# Designing a minibinder against a RelE/StbE family toxin

The target is the type II toxin-antitoxin system mRNA interferase toxin, RelE/StbE family, from Roseateles aquatilis.

Target sequence: MPAPRSVEWEESAEDLLAEILWRIRCDNEIAAERLNDDILSKLSIAACFPALYRESRRIEGAREIVVRPNFFVVYQVMPATIRVIDVVHARRDWPNPPAPSH

Starting binder sequence: MSPAERRRVRTRELKKEARELLQESFSLRKEERANPGDERIRAGANERVAWINARLDEIEAELARL

In silico complex, binder last:
């Protein structure tokens, strides 16, 4: 049996997660921690079963994990990894103005 | 290095620090919950998390100015 894929993160996606967790944490530390854990757990599942989660309507060739009703993680399936390319918090980021570019 | 490039480097550094501080705060709270009644762990976590929260506020303010 081939080894499960590892999880890798685009730096921009990792930054977005941190910003979102920071905002949630200001109101509820436990909620932020649980969201972080749930995201990592679902990505671990996606690494084992890359086609389990739905195809993205937003990014061709990508898949989406619905972590909360208004919170999505977007990843691409690569030969040896799954690559997290976006984290979306719909209340504040969708369809809001894009994040500043570097 | 150009001013825009310096801003990008500083932004990256601050975001990296924020990510690390957030994960540290989660770990401290997990340790606290795993050791109920241990006043030393609770006091240490509270002190460190308070510092982390203040630092995260500073980072957010600086990022807004870049």
């Amino acid at each position: 049996m081939p080894a499960p894929r590892s999880v890798e993160w685009e730096e921009s996606a990792e930054d977005l997660l941190a910003e979102i967790l920071w905002r949630i944490r200001c109101d509820n530390e436990i909620a932020a921690e649980r969201l972080n854990d749930d995201i990592l757990s679902k990505l671990s599942i996606a690494a084992c079963f890359p086609a389990l989660y739905r195809e993205s309507r937003r990014i061709e060739g990508a898949r989406e994990i619905v972590v909360r009703p208004n919170f999505f993680v977007v990843y691409q399936v690569m030969p040896a990894t799954i690559r997290v390319i976006d984290v979306v918090h719909a209340r504040r980021d969708w369809p809001n103005p894009p994040a500043p570019s570097h | 290095m150009s001013p825009a490039e310096r801003r990008r480097v500083r932004t990256r550094e601050l975001k990296k620090e924020a990510r690390e501080l957030l994960q540290e705060s989660f770990s401290l709270r997990k340790e606290e919950r795993a050791n109920p009644g241990d006043e030393r762990i609770r006091a240490g976590a509270n002190e460190r998390v308070a510092w982390i929260n203040a630092r995260l506020d500073e980072i957010e303010a600086e990022l807004a100015r870049l």

Every structure and outcome here is computed by a structural model, so the effects are plausible but unmeasured.

1. Is the binder with p.Arg33Asn and p.Glu60Asp predicted to improve on the starting design? No, it regresses. On the binder's first helix, Arg33 forms a salt bridge with the target's Glu33, which the short, neutral Asn hardly reaches. On the second helix, Asp60 trades a faint touch of the target's Trp22 for a salt bridge with its Arg23. The lost bridge may outweigh the new one, but the mutations are not tested separately.

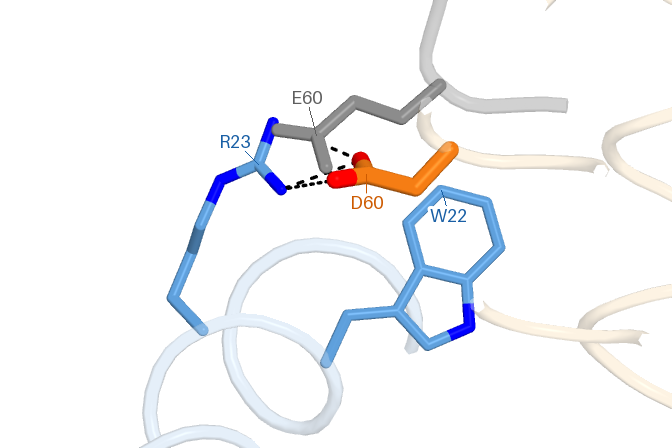
The p.Glu60Asp site with target Trp22 and Arg23, showing the old side chain in gray, the new one in orange and target residues in blue. Dashes in these pictures mark polar contacts in a single prediction; only those that persist from model to model count as bonds in the text.

2. Does p.Phe26Arg with p.Lys30Asn at least match the best design so far in predicted binding? No, it falls far short, with no reliable placement on the target. The binder's Phe26 ordinarily rests against target Leu21, Ala32, Glu33 and Asn36, while its Lys30 pairs with target Asp37. Losing both an aromatic surface and a charge pair probably removes too much support.

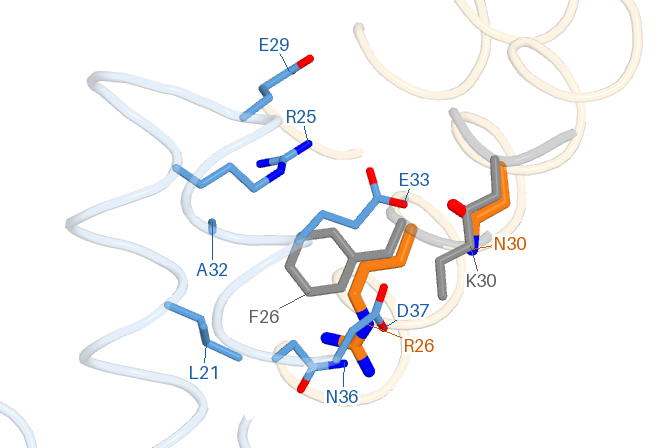
Mutations p.Phe26Arg and p.Lys30Asn, laid onto the earlier pose, with target Leu21, Ala32, Glu33, Asn36 and Asp37.

3. Up, down or flat: where does predicted binding go after p.Ser25Asn and p.Phe26Met? Far down, and the binding position becomes uncertain. The binder's Ser25 had offered a hydrogen bond to the target's Arg25. Met keeps position 26 hydrophobic but lacks a flat, rigid ring, which may matter, although either mutation could be responsible.

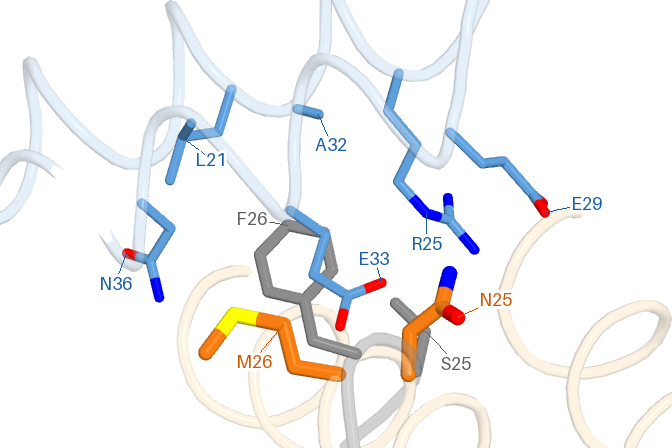
Mutations p.Ser25Asn and p.Phe26Met, laid onto the earlier pose, with target Leu21, Arg25, Ala32, Glu33 and Asn36.

4. Does p.Glu60Phe improve predicted binding? Yes, and it is carried forward. The binder's Glu60 only grazes the target's Trp22, whereas Phe lies against both that residue and the target's Glu19. An aromatic ring probably suits the tryptophan better, and it also removes a negative charge near an acidic residue.

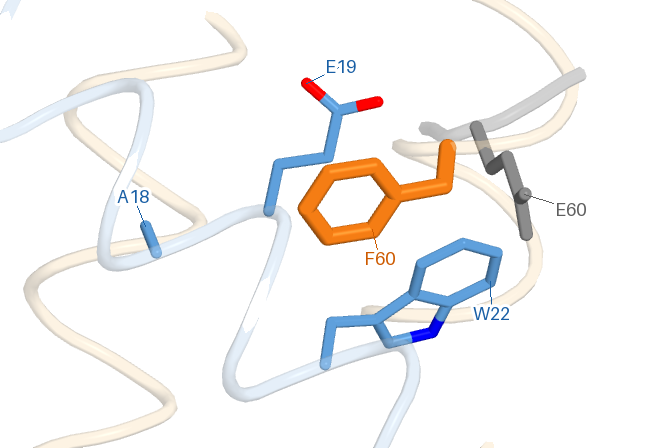
The p.Glu60Phe site with target Ala18, Glu19 and Trp22.

5. Is p.Ser25Asp expected to do at least as well as the best design so far? No, it falls short. The binder's Ser25, now only lightly touching the target's Arg25, gives way to an Asp that forms a salt bridge with it. That looks attractive, but the binder's Arg29 ends up close to the same target arginine, and their repulsion may offset the gain.

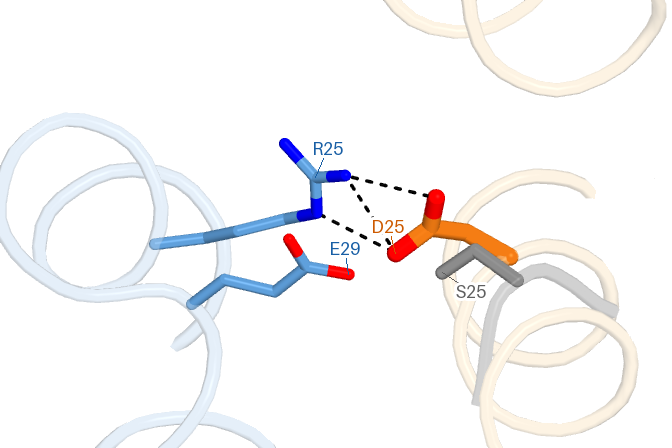
The p.Ser25Asp site with target Arg25 and Glu29.

6. Does predicted binding rise, fall or hold after p.Phe26Tyr? It falls. Tyr keeps the ring's contacts and adds a hydrogen bond to the target's Arg25. However, the binder's Lys30 loses its hold on target Glu33 and Asp37, and the binder's Arg33 takes over the bridge to Asp37. Accommodating the hydroxyl seems to disturb a favorable arrangement nearby.

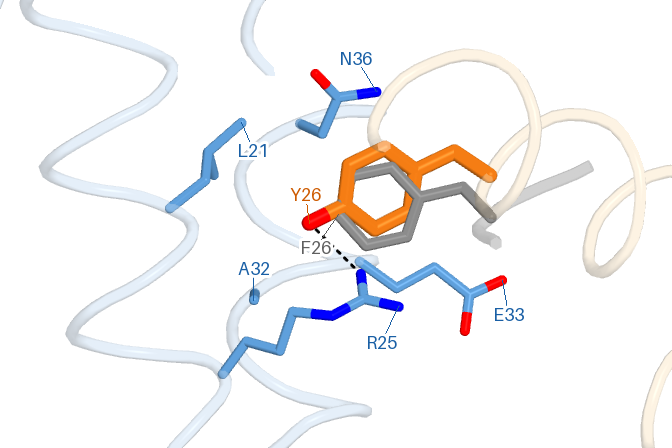
The p.Phe26Tyr site with target Leu21, Arg25, Ala32, Glu33 and Asn36.

7. Is p.Lys30Ile a predicted improvement? No, it is a step back. The binder's Lys30 lays its long chain against target Glu33 and pairs its charge with target Asp37. Short, uncharged Ile only brushes Asp37. The binder's Arg33 again picks up that salt bridge, apparently without making good the loss.

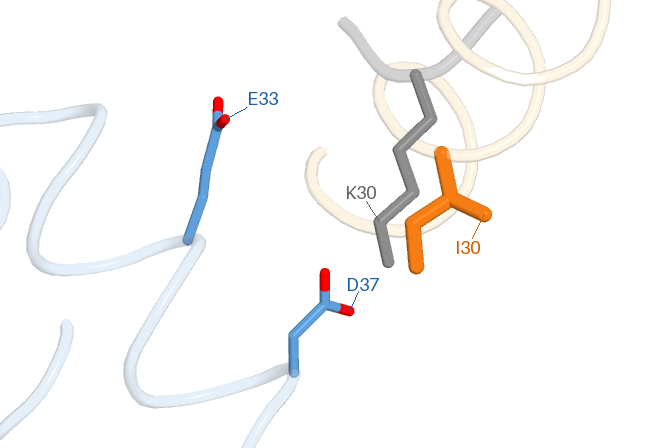
The p.Lys30Ile site with target Glu33 and Asp37.

8. If the bar is the best design so far, is p.Lys30Asp predicted to clear it? No, it misses by a wide margin. The salt bridge to the target's Asp37 becomes a close encounter between negative charges. Reversing the charge costs more than removing it with Ile, suggesting that this acidic patch wants a positive partner.

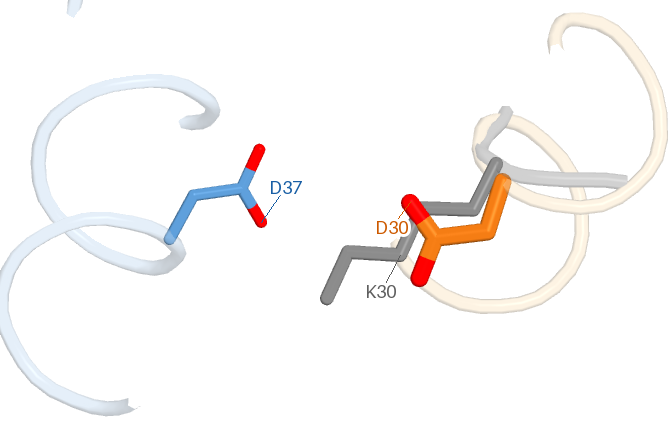
The p.Lys30Asp site with target Asp37, with the old binder laid onto the new pose.

9. Which way does p.Ser25Tyr move predicted binding? Down. Tyr reaches much farther than Ser, resting on the target's Arg25 and hydrogen bonding to its Glu29. Contacts shift along the binder's first helix, however, with Gln23 losing its hydrogen bond to target Asn36 and Lys30 slipping off target Glu33. With Asp also faring worse, position 25 seems best left small and neutral.

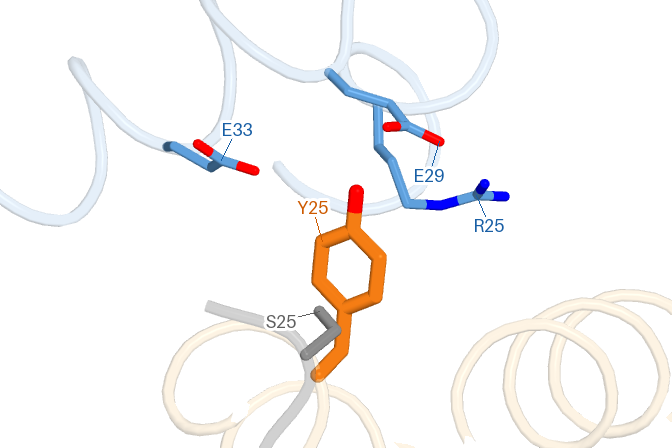
The p.Ser25Tyr site with target Arg25, Glu29 and Glu33.

10. Does p.Asp57Trp strengthen binding in the model? No, binding is about the same, and Asp stays. On the binder's second helix, Asp57 scarcely meets the target's Trp22, while the new ring covers both it and the target's Cys26. The binder's Lys30 meanwhile loses contact with target Glu33, perhaps cancelling the benefit.

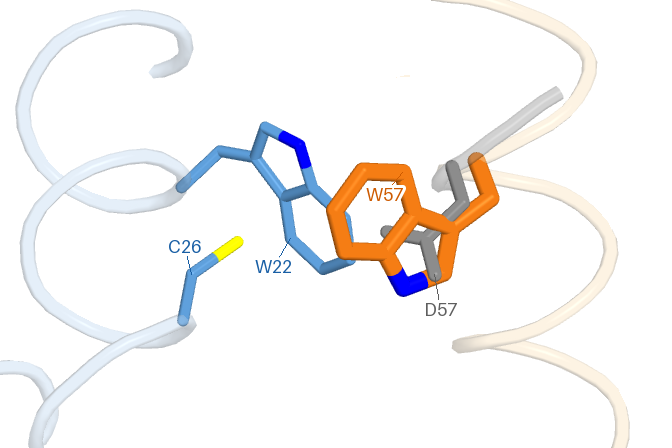
The p.Asp57Trp site with target Trp22 and Cys26.

11. Can p.Asn53Asp with p.Ala54Ser equal the best design so far in predicted binding? Yes, it surpasses it, and both mutations are kept. At position 53 of the second helix, a hydrogen bond to the target's Arg25 becomes a salt bridge, with little change in side-chain size. Position 54 makes no lasting target contact as either Ala or Ser. Asp53 is therefore the likelier cause, though it is not tested alone.

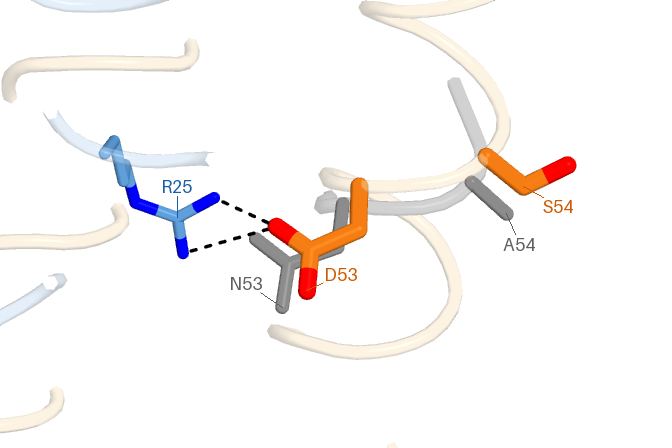
Mutations p.Asn53Asp and p.Ala54Ser with target Arg25.

12. Is predicted binding up, down or flat after p.Arg19Glu? Sharply down, and the model cannot place the binder reliably. Arg19, on the binder's first helix, forms salt bridges with the target's Glu14 and Asp15. Glu would present a negative charge to those same acids, probably turning attraction into repulsion.

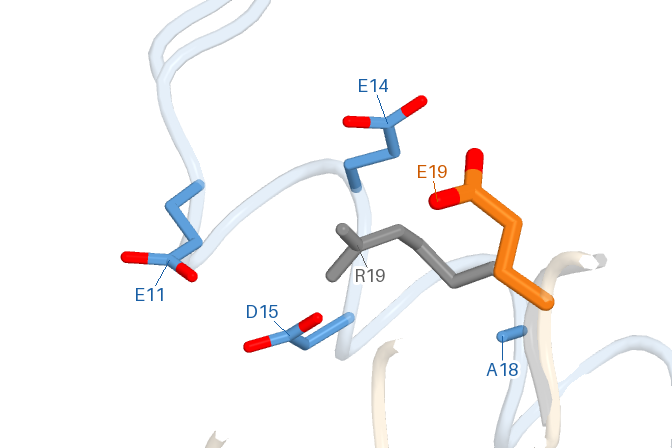
Mutation p.Arg19Glu, laid onto the earlier pose, with target Glu11, Glu14, Asp15 and Ala18.

13. Do p.Leu22Gln and p.Lys30Tyr improve predicted binding? No, they set it back greatly. The binder's Leu22 nestles against target Ala18 and Trp22. Gln hydrogen bonds to their backbone and touches target Leu21, Trp22 and Arg25, but puts a polar group in a largely hydrophobic spot. The binder's Tyr30 gives up the salt bridge to target Asp37. Either change could be costly despite the new bonds.

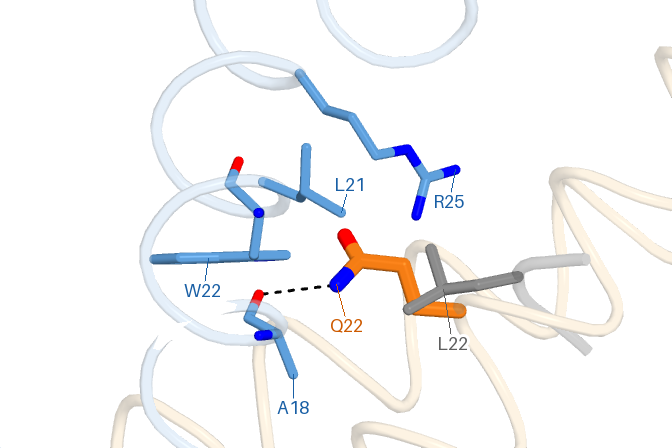
The p.Leu22Gln site with target Ala18, Leu21, Trp22 and Arg25.

14. Is p.Arg33Ser with p.Asp53Gln expected to keep pace with the best design so far? No, it trails far behind. The binder's Ser33 loses the salt bridge to target Glu33, and its Gln53 offers target Arg25 a hydrogen bond in place of a charge pair. Both helices thus give up an electrostatic attachment, and the binder's Leu22 also leaves target Trp22. How the cost divides is unknown.

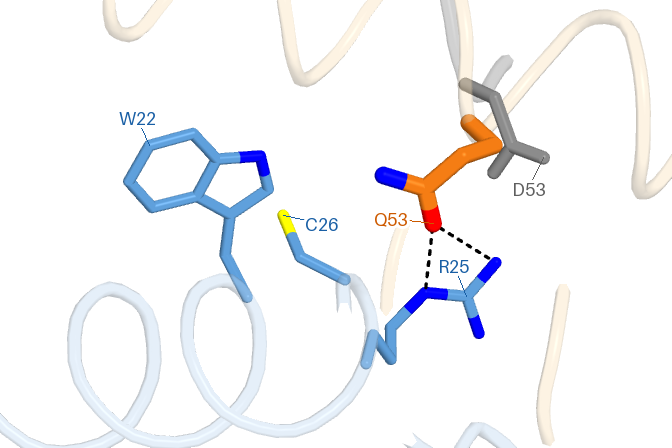
The p.Asp53Gln site with target Trp22, Arg25 and Cys26.

15. Higher, lower or level: what is predicted for p.Arg19Glu with p.Phe26Met? Much lower, with no dependable binding arrangement. The binder gives up its bridges to target Glu14 and Asp15, along with the ring against target Ala32, Glu33 and Asn36. Since p.Arg19Glu alone already does this much harm, we learn little about Met26.

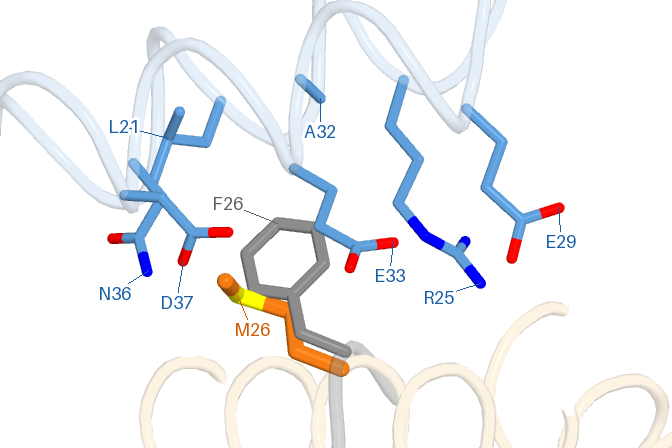
Mutation p.Phe26Met, laid onto the earlier pose, with target residues including Ala32, Glu33 and Asn36.

16. Does p.Phe60Trp bring a predicted improvement? No, it is about level, so Phe remains. Both rings lie against the target's Glu19 and Trp22. The larger one finds no new partner, suggesting that Phe already supplies what this spot can use.

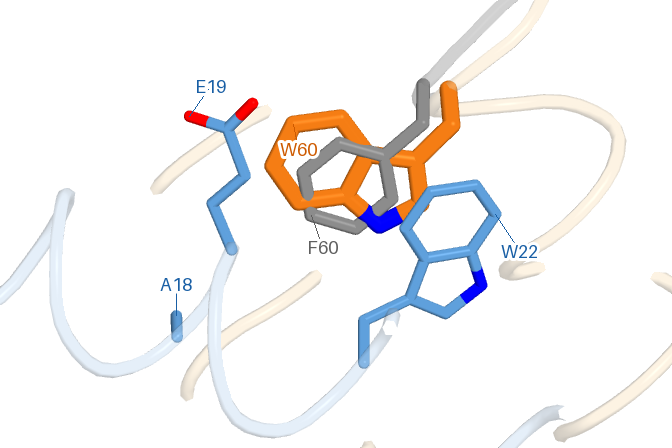
The p.Phe60Trp site with target Ala18, Glu19 and Trp22.

17. Does p.Phe26Asn with p.Asp53Tyr measure up to the best design so far in the prediction? No, it is far worse, and the model settles on no trustworthy complex. Small, polar Asn is unlikely to cover the target surface that the binder's Phe26 occupies. Bulky, neutral Tyr cannot reproduce the salt bridge to target Arg25. Either loss might explain the result.

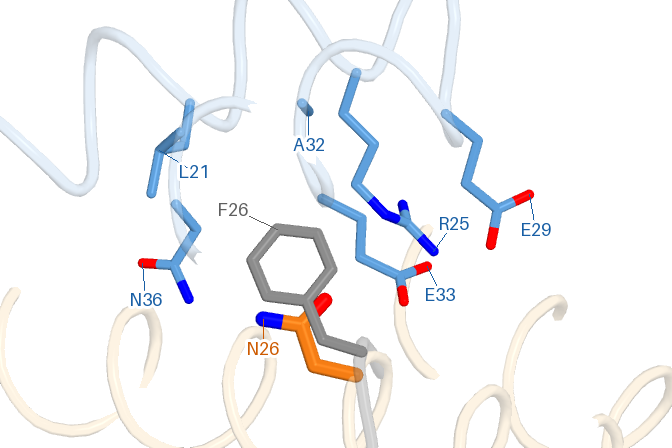
Mutation p.Phe26Asn, laid onto the earlier pose, with target residues including Ala32, Glu33 and Asn36.

18. Does predicted binding climb, drop or stay put after p.Phe26Tyr and p.Lys30Ile? It drops steeply, leaving the binder's placement in doubt. Each mutation was unfavorable alone in an earlier design. They sit one helical turn apart, where Phe and Lys both contact the target's Glu33, so together they probably undermine the same patch.

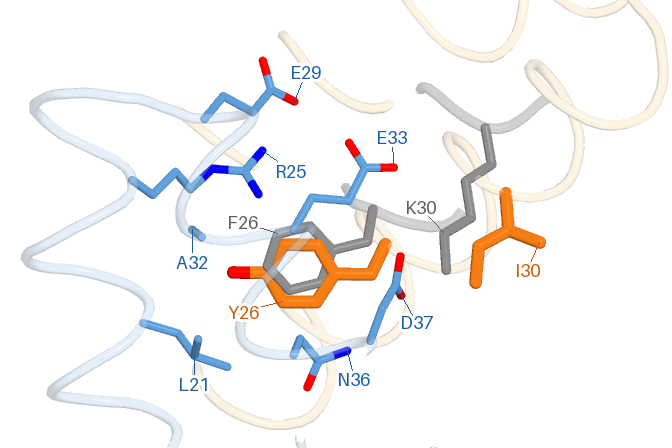
Mutations p.Phe26Tyr and p.Lys30Ile, laid onto the earlier pose, with target Ala32, Glu33, Asn36 and Asp37.

19. Is p.Leu56His predicted to bind the target better? Yes, and it is kept. Both side chains rest against the target's Trp22 from the second helix, and the flat His ring may suit it better. On the first helix, the binder's Lys15 gains a salt bridge to target Glu19, its Ala18 backbone hydrogen bonds to target Trp22, and its Leu22 meets target Leu21. The binder's Phe60 loses its target contacts, so the gain may reflect a wider resettling.

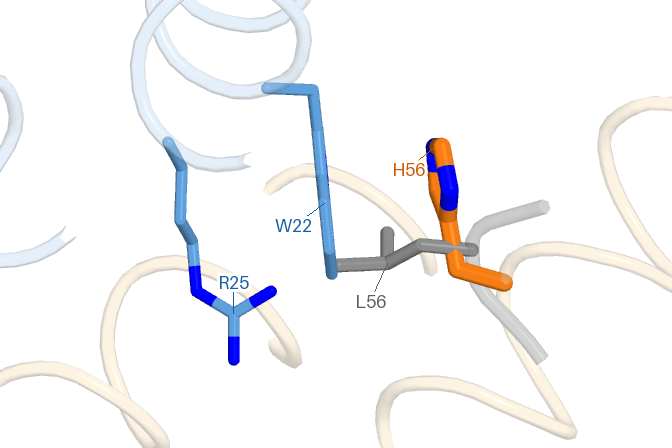
The p.Leu56His site with target Trp22 and Arg25.

This is the best design overall, carrying p.Asn53Asp, p.Ala54Ser, p.Leu56His and p.Glu60Phe. Its interface is modelled with confidence, and it is predicted to bind far better than the starting design.

Final binder sequence: MSPAERRRVRTRELKKEARELLQESFSLRKEERANPGDERIRAGANERVAWIDSRHDEIFAELARL

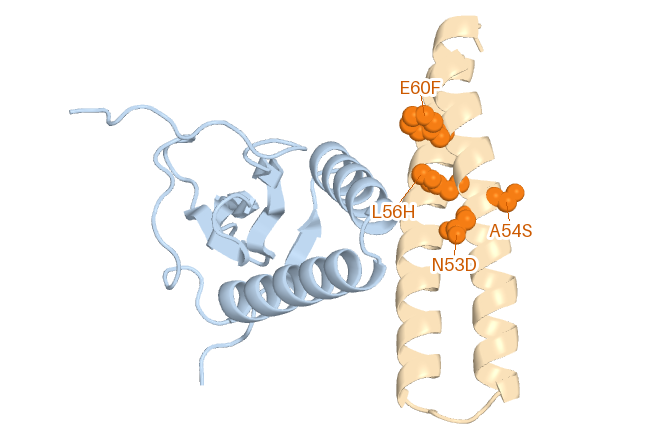
The final complex, with the target pale blue, the binder pale orange and side chains that differ from the start as orange spheres.

What, then, does this target want? The predictions favor long, positive side chains on the binder's first helix, facing the target's acids: Arg19 against Glu14 and Asp15, and Lys30 against Asp37. The binder's Arg12, Lys15, Arg29 and Arg33 add salt bridges, though none is tested alone. Between the charged patches, the favored binder keeps hydrophobic Leu22, small Ser25 and the plain aromatic ring of Phe26.

On the second helix, the predictions favor a short acid at position 53 for the target's Arg25, and His at 56 against the target's Trp22. Phe at binder position 60 helps when introduced, although it no longer contacts the target in the final complex.

They disfavor acids at binder positions 19 and 30, neutral replacements for Lys30, and even an added hydroxyl on Phe26. Trp at 57 or 60 offers no clear gain, and a new contact seems to be worth little if it unsettles those already in place.